The binder covered a largely hydrophobic, mostly helical strip on the ModE family transcriptional regulator from Slackia isoflavoniconvertens, running from a phenylalanine patch at one end to a charged patch at the other. All structures and binding changes described here were predicted computationally, not measured.

Target sequence: MVTLDDISPHVKLSIGNDEANAVFGRGVAMLCRGVRDDGSLNKAAKNMGMAYSKAWRIMKQTEEAFGFCLINRDGAHGSTLTKEGALLLSAFEQLERDVNIYAERHLPEIFKTL

Starting minibinder, 72 residues: NNSSSSESNEMLIRILQAMLSFLEKLLKNAKKRGDKEAAEQFKKSIAKMKADLEALAKATGGKVSVTVTLAN

Computed backbone of the complex, before any changes:
Amino acid sequence: MVTLDDISPHVKLSIGNDEANAVFGRGVAMLCRGVRDDGSLNKAAKNMGMAYSKAWRIMKQTEEAFGFCLINRDGAHGSTLTKEGALLLSAFEQLERDVNIYAERHLPEIFKTL
Amino acid sequence: NNSSSSESNEMLIRILQAMLSFLEKLLKNAKKRGDKEAAEQFKKSIAKMKADLEALAKATGGKVSVTVTLAN
């Protein structure tokens, strides 16, 4: 049995569409956060060690799977979040935080009942 | 960029509704455990997400109804 000091639950949240195999998870959220904070998908990709072309492909695939755009194209100078992208990112950040609060505060009790 | 995006809003609304449903389960658990601090945080998240859903429904001209159900 692992000790409780060795348990530091960190939940990685993702929202998927099984039919399209698209995932809005930490990776896409980090790209969106970079667009929100830095105005640039390219900078967000660079900070993640990801090629810009790959970041763009992931973003496009996610948008196609969900049927709405997450970022506006502002040409070569940068990007901004769409209203839909900002709402989804905000909701994702709140849910991820709350799920981790739940895990940290209630996981030891779950082990007691197992 | 136009009113035809109301169909894209439908998917976003569904995603937010699923997230809200999950948050309601977290709140129910926190209340059952007597964890008032966690329950307060979860209530804040729920309130914000409900407000966002209502605003999104208004922006689509009321085409999509928002339904929230609390489990007993």
């Amino acid at each position: 049995m692992v000790t409780l000091d060795d348990i530091s639950p960190h939940v990685k949240l993702s929202i998927g569409n099984d039919e399209a195999n698209a995932v809005f998870g930490r990776g896409v959220a980090m790209l969106c956060r970079g667009v929100r904070d830095d105005g640039s998908l390219n900078k967000a990709a660079k900070n993640m060690g990801m090629a810009y072309s790959k970041a763009w492909r992931i973003m496009k695939q996610t948008e196609e799977a969900f049927g709405f755009c997450l970022i506006n194209r502002d040409g070569a100078h940068g990007s901004t979040l769409t209203k839909e992208g900002a709402l989804l990112l905000s909701a994702f950040e709140q849910l991820e935080r709350d799920v981790n609060i739940y895990a940290e505060r209630h996981l030891p009790e779950i082990f007691k009942t197992l | 960029n136009n009113s035809s995006s109301s169909e894209s809003n439908e998917m976003l609304i569904r995603i937010l509704q699923a997230m809200l449903s999950f948050l309601e389960k977290l709140l129910k658990n926190a209340k059952k455990r007597g964890d008032k601090e966690a329950a307060e945080q979860f209530k804040k998240s729920i309130a914000k997400m409900k407000a966002d859903l209502e605003a999104l429904a208004k922006a689509t001209g009321g085409k999509v109804s928002v339904t929230v159900t609390l489990a007993n």

On the binder's first helix, Ser8, Met11, Leu12 and Ile15 gathered around target Phe68, while Met19, Phe22, Leu23 and Leu26 followed the target from Ala91 to Tyr102. The binder's second helix offered hydrogen bonds to target Asp98, and residues around the connecting loop formed salt bridges with target Arg105 and Glu109. Each trial modified the current lead, initially this starting design.

For the L23F/L26F/Q41Y variant, predicted affinity fell sharply relative to the current lead. Binder Leu23 had rested on target Leu95 and Asp98, Leu26 had covered Asp98, Val99 and Tyr102, and Gln41 had hydrogen-bonded to Asp98. The variant could not be placed reliably. So many new rings around Asp98 may have crowded one another.

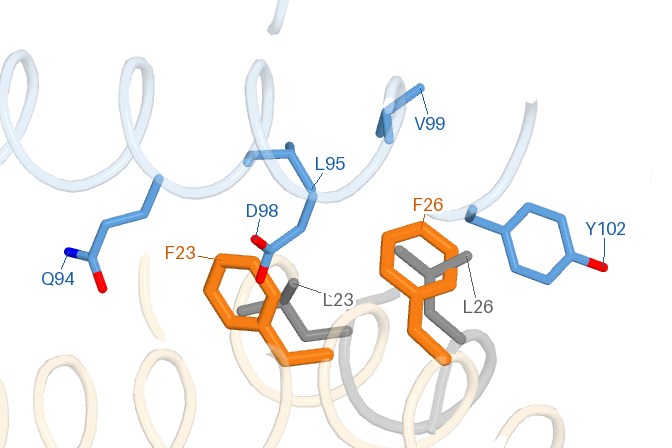
L26F and L23F are shown near target Leu95, Asp98 and Tyr102, with old side chains in gray, new ones in orange and target residues in blue. Here and below, any dashes link polar atoms that lie close in one sampled model; some don't hold up in repeat predictions, and the text doesn't count them.

L12F/S45A/L56K appeared to impair predicted binding severely. Binder Leu12 had nestled among target Phe68, Glu84, Leu87 and Leu88, Ser45 had hydrogen-bonded to Asp98, and Leu56 had grazed Leu87. No dependable complex emerged, so an oversized ring, a missing hydroxyl and a charge beside leucine were all possible causes.

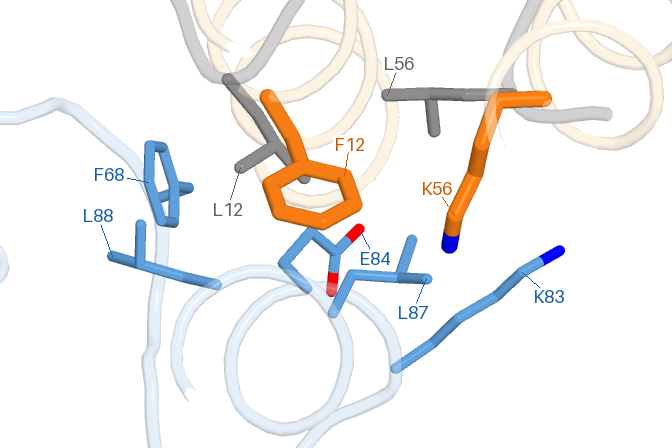
L12F and L56K are shown near target Phe68, Leu87 and Leu88, with the variant overlaid on the earlier design's pose.

L12A/A59Q in the binder was expected to lower affinity. Binder Ala12 still met target Phe68 and Glu84 but fell short of Leu87 and Leu88, and Gln59 gave up a faint contact with target Lys83. Binder Asp35 also left target His106. The lost hydrophobic packing at position 12 seemed the likeliest cost.

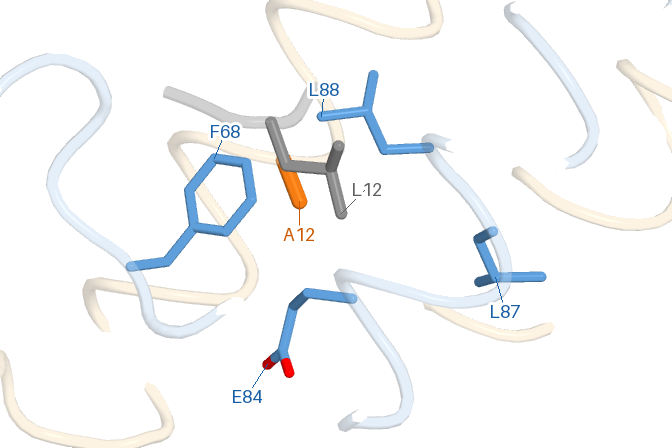
L12A is shown among target Phe68, Glu84, Leu87 and Leu88.

With F22S/R33K/L56V, modelled binding held about steady, and the changes were not kept. Binder Ser22 retained target Leu95 but lost Val99, Lys33 preserved the salt bridge to target Glu109, and position 56 still only brushed target Leu87. Binder Leu12 slipped off target Leu88. The ring at position 22 looked dispensable in this combination.

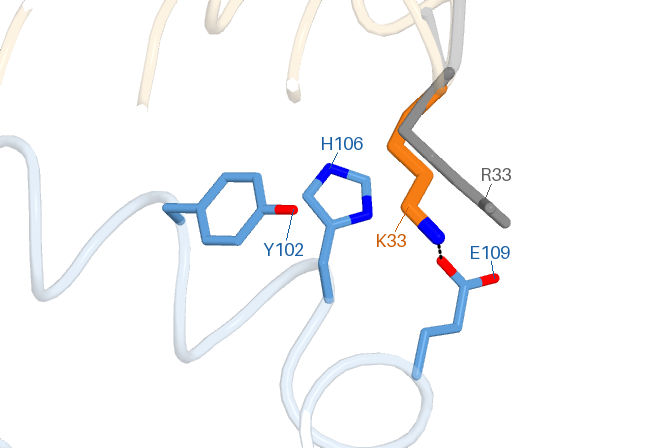
R33K is shown beside target Tyr102, His106 and Glu109.

For the M11F/S45Q variant, computed affinity dropped steeply. Binder Met11 had lain against target Phe66 and Phe68, and Ser45 had bonded to target Asp98. The variant found no convincing position. A rigid ring may have fitted poorly at 11, or glutamine may have been too long at 45.

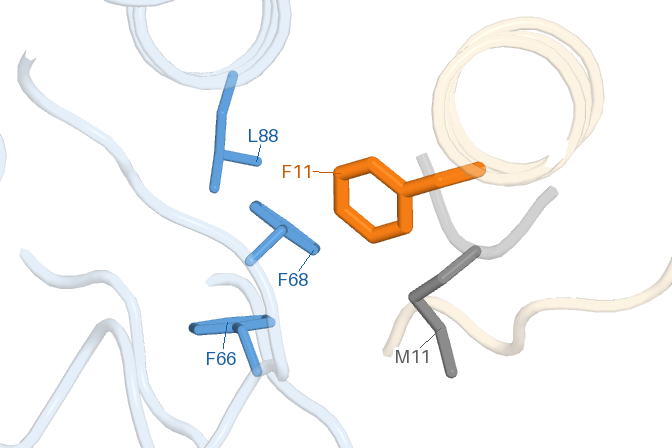
M11F is shown beside target Phe66, Phe68 and Leu88.

S8M/M49S appeared to weaken predicted binding greatly. Binder Ser8 had touched target Phe68, and Met49 had covered target Ala91, but the variant's contacts were uncertain. Serine at 49 may have left a hydrophobic gap, although added bulk at 8 could also have mattered.

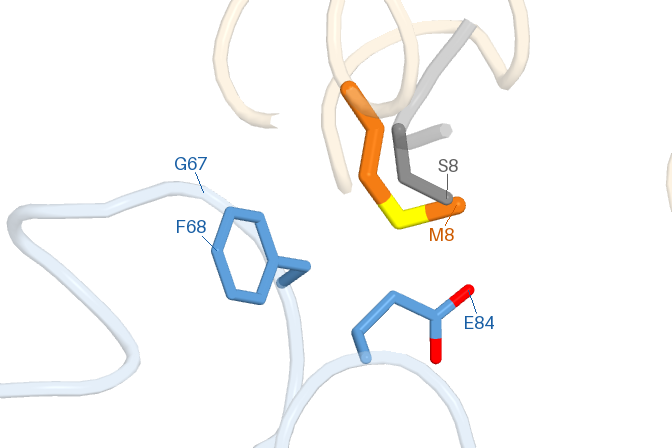
S8M is shown near target Gly67, Phe68 and Glu84.

F22L/D52S/A59L was expected to reduce affinity. Binder Leu22 kept target Leu95 but lost Val99, Ser52 barely reached target Leu87 where aspartate had packed, and position 59 remained marginal at target Lys83. Since serine at 22 had lost Val99 without evident cost, the changes at 52 and 59 seemed likelier causes.

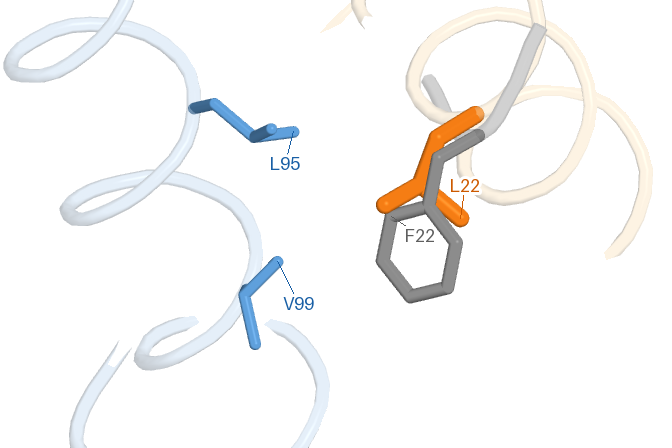
F22L is shown against target Leu95 and Val99.

With L23Y/R33F, predicted binding improved, and this variant became the current lead. Binder Tyr23 kept leucine's packing against target Leu95 and Asp98, adding hydrogen bonds to Asp98 and the backbone of Gln94 and Leu95. Binder Phe33 gave up the salt bridge to target Glu109 but lay against His106, Glu109 and now Ile110. Elsewhere, binder Ser45 gained a hydrogen bond to target Gln94, while binder Leu26, Phe42 and Lys48 lost target Val99, Tyr102 and Gln94, respectively. Tyrosine plausibly suited a spot mixing hydrophobic surface with polar groups, and phenylalanine the nonpolar surface at Ile110, but their contributions could not be separated.

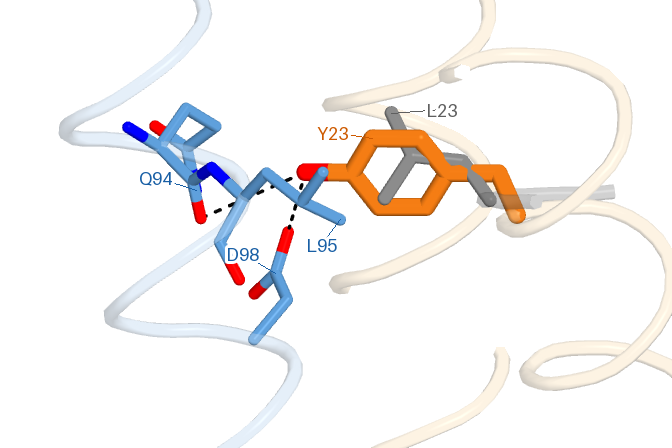
L23Y is shown with target Gln94, Leu95 and Asp98.

For the M11R/K28R/L53I variant, predicted affinity rose, and all these changes joined the current lead. Binder Arg11 lay along target Gly67 and Phe68, whereas methionine had met Phe66 and Phe68. Arginine may have suited this loop by packing its long stem while leaving its charge in solvent. Binder positions 28 and 53 had no lasting target contact before or after, though indirect effects remained possible.

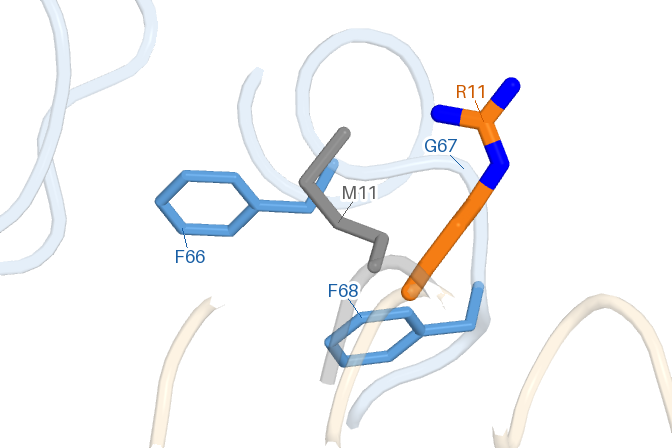
M11R is shown beside target Phe66, Gly67 and Phe68.

M19F/N29G/E40A appeared to have little effect on predicted binding and was not adopted. Binder Phe19 met target Ile15, Ala91 and Leu95, as methionine had. Binder Gly29 nearly lost target Tyr102, and position 40 stayed off the interface. Binder Leu26 regained target Val99 and Phe42 shifted from His106 to Tyr102, perhaps compensating.

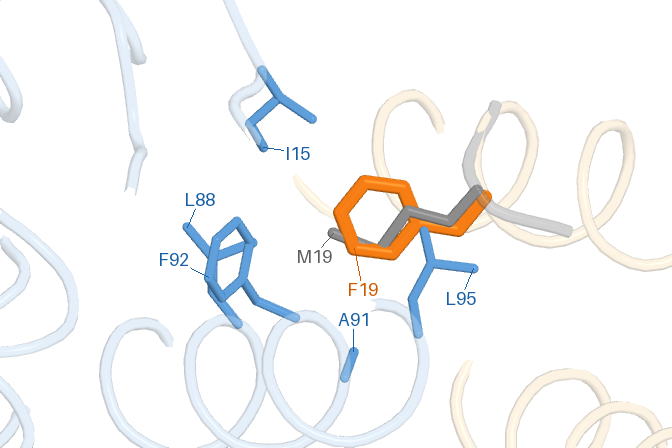
M19F is shown among target Ile15, Ala91, Phe92 and Leu95.

R11M/N29I was expected to lower affinity greatly. Binder Met11 returned to target Phe66 and Phe68, and Ile29 touched target Tyr102 as asparagine had. Despite some new packing elsewhere, binder Leu26, Phe33 and Phe42 lost target Tyr102, Ile110 and Ile101, respectively. The result was consistent with Arg11 helping, but branched isoleucine may also have displaced its neighbours.

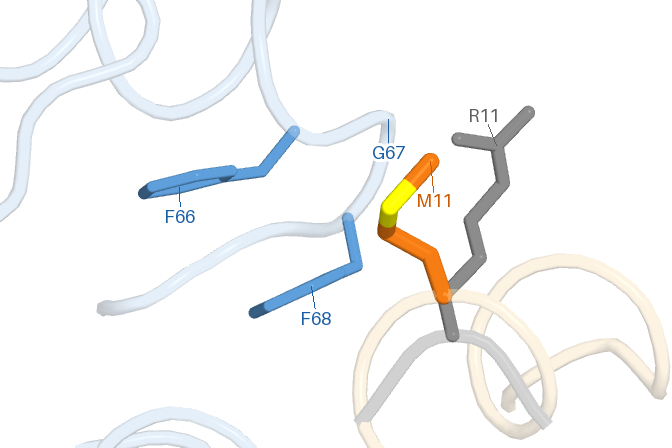
R11M is shown beside target Phe66, Gly67 and Phe68.

With L12K/L26K/N29E, modelled binding weakened drastically. Binder Leu12 had filled the site between target Phe68 and Leu88, while binder Leu26 and Asn29 had both leaned on target Tyr102. No reliable pose remained, probably because burying charged groups at these sites would strip them of water.

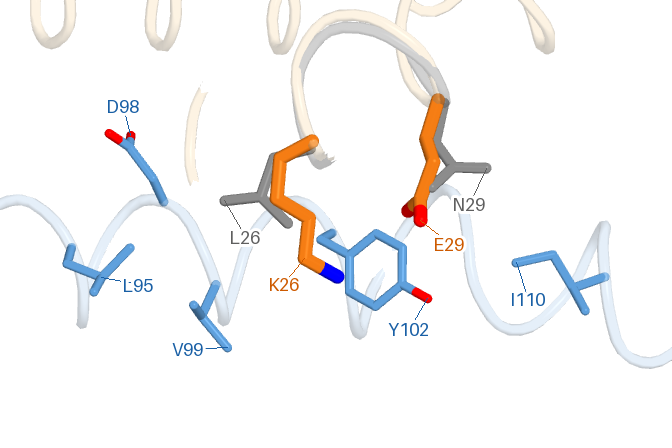
L26K and N29E are shown near target Asp98, Val99 and Tyr102, with the variant overlaid on the earlier design's pose.

For the L12A/D52P variant, predicted affinity fell far below that of the current lead. Binder Ala12 again lost target Leu87 and Leu88, although binder Leu16 picked up Leu88. Binder Pro52 still touched target Leu87, but proline lacks the backbone hydrogen a helix needs and may have distorted the second helix. Distant contacts shifted too, with binder Phe33 leaving target Glu109 and Ile110.

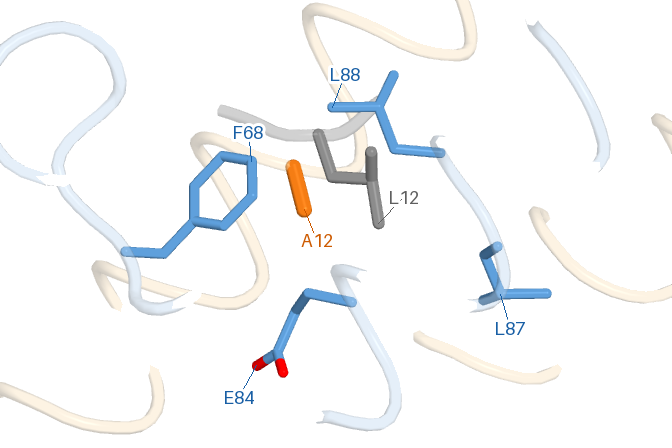
L12A is shown with target Phe68, Glu84, Leu87 and Leu88.

M19F/E40A appeared to leave computed binding essentially unchanged and was not kept. Binder Phe19 again matched methionine's contacts with target Ile15, Ala91 and Leu95, and Ala40 made no steady contact. With binder Asn29 retained, the result suggested that N29G had not been masking a gain earlier.

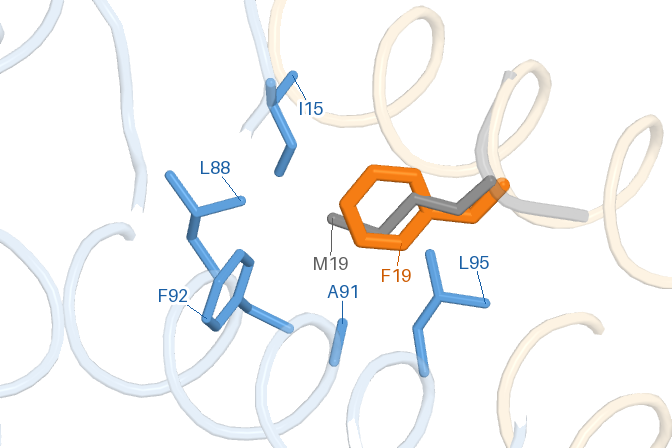
M19F is shown near target Ile15, Leu88, Ala91 and Leu95.

M19F/N29G was expected to leave affinity about intact, and the current lead stood. Binder Phe19 kept the same partners, and as Gly29 withdrew from target Tyr102, binder Phe33 and Phe42 moved onto that ring. Neighbours could apparently cover for the missing side chain, and keeping binder Glu40 made no evident difference.

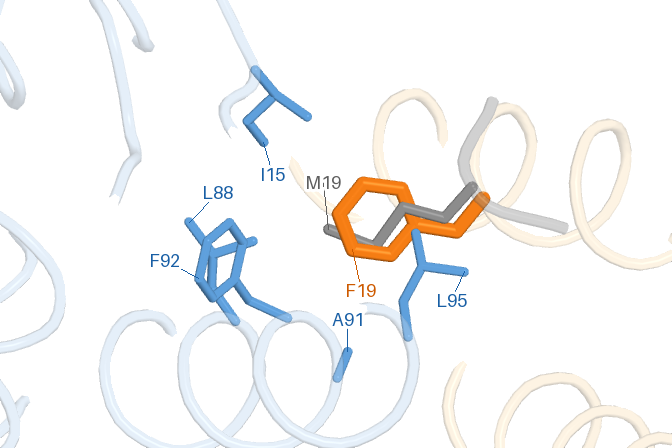
M19F is shown against target Ile15, Ala91, Phe92 and Leu95.

With Y23M/L26M/L56I, predicted binding weakened sharply. Binder Met23 touched target Gln94 and Leu95 but lacked tyrosine's hydrogen bonds to their backbone and to Asp98. Binder Met26 kept its partners and added target Val99, and Ile56 stayed on target Leu87. Because packing largely survived, the lost hydrogen bonds were the most plausible explanation, though Y23M was not tested alone.

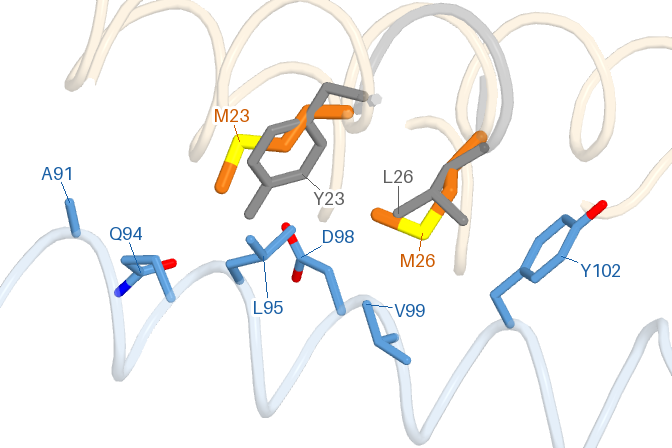
Y23M and L26M are shown with target Gln94, Leu95, Asp98 and Tyr102.

For the L12K/L26K variant, computed affinity fell steeply. Binder Leu12 had packed against target Phe68, Glu84, Leu87 and Leu88, and Leu26 against Asp98 and Tyr102, but the variant could not be placed with confidence. The lysines thus sufficed without N29E, presumably by putting charge into hydrophobic packing, though either could have dominated.

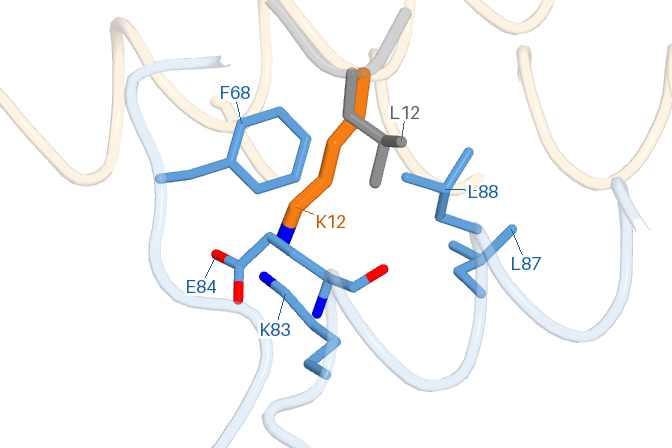
L12K is shown near target Phe68, Glu84, Leu87 and Leu88, with the variant overlaid on the earlier design's pose.

L12Y/S45G/D52E appeared to impair modelled binding severely. Besides replacing binder Leu12, it removed the Ser45 side chain from target Gln94 and Asp98 and lengthened binder Asp52 beside target Leu87. No trustworthy arrangement resulted. Tyrosine may have overfilled the leucine's site, while glycine would forfeit a hydrogen bond and could loosen the helix.

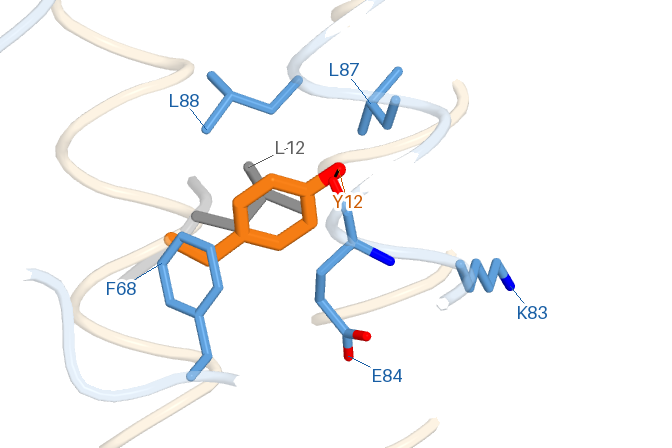
L12Y is shown among target Phe68, Glu84, Leu87 and Leu88.

The best design overall carried M11R/L23Y/K28R/R33F/L53I. It was predicted to bind far better than the starting design, with a confidently modelled interface.

Final sequence: NNSSSSESNERLIRILQAMLSFYEKLLRNAKKFGDKEAAEQFKKSIAKMKADIEALAKATGGKVSVTVTLAN

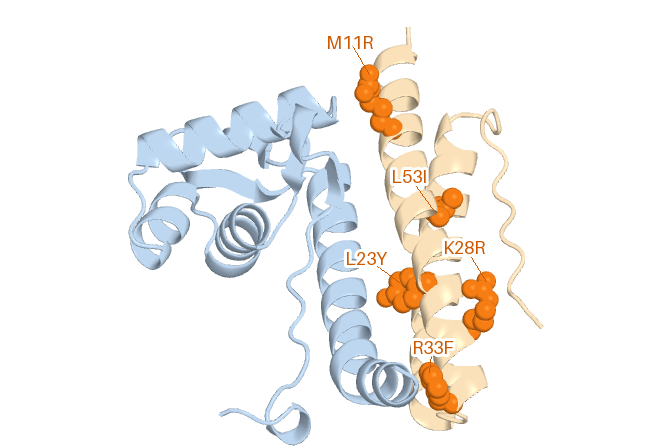
The whole final complex is shown with the target in pale blue, the binder in pale orange and side chains that differ from the start as orange spheres.

The predictions favored a hydrophobic helical face with hydrogen bonding at its centre, although every trial combined changes, so individual preferences remained inferences. At one end, they favored leucine at binder position 12, reaching target Phe68, Leu87 and Leu88, with binder Arg11 along the target loop. In the middle, they favored the hydroxyls of binder Tyr23 and Ser45 at target Asp98, flanked by hydrophobic binder Leu26 and Met49. At the other end, they favored binder Phe33 against target His106 and Ile110. Binder Asp35 and Glu37 paired with target Arg105 there but were never varied.

Binder position 19 accepted methionine or phenylalanine, and Ser22, Gly29 and Ala40 were tolerated without predicted gain. The predictions disfavored combinations that made binder position 12 small, aromatic or charged, put lysine at 26, removed the hydroxyl at 23 or 45, shortened Met49, or placed proline in the second helix.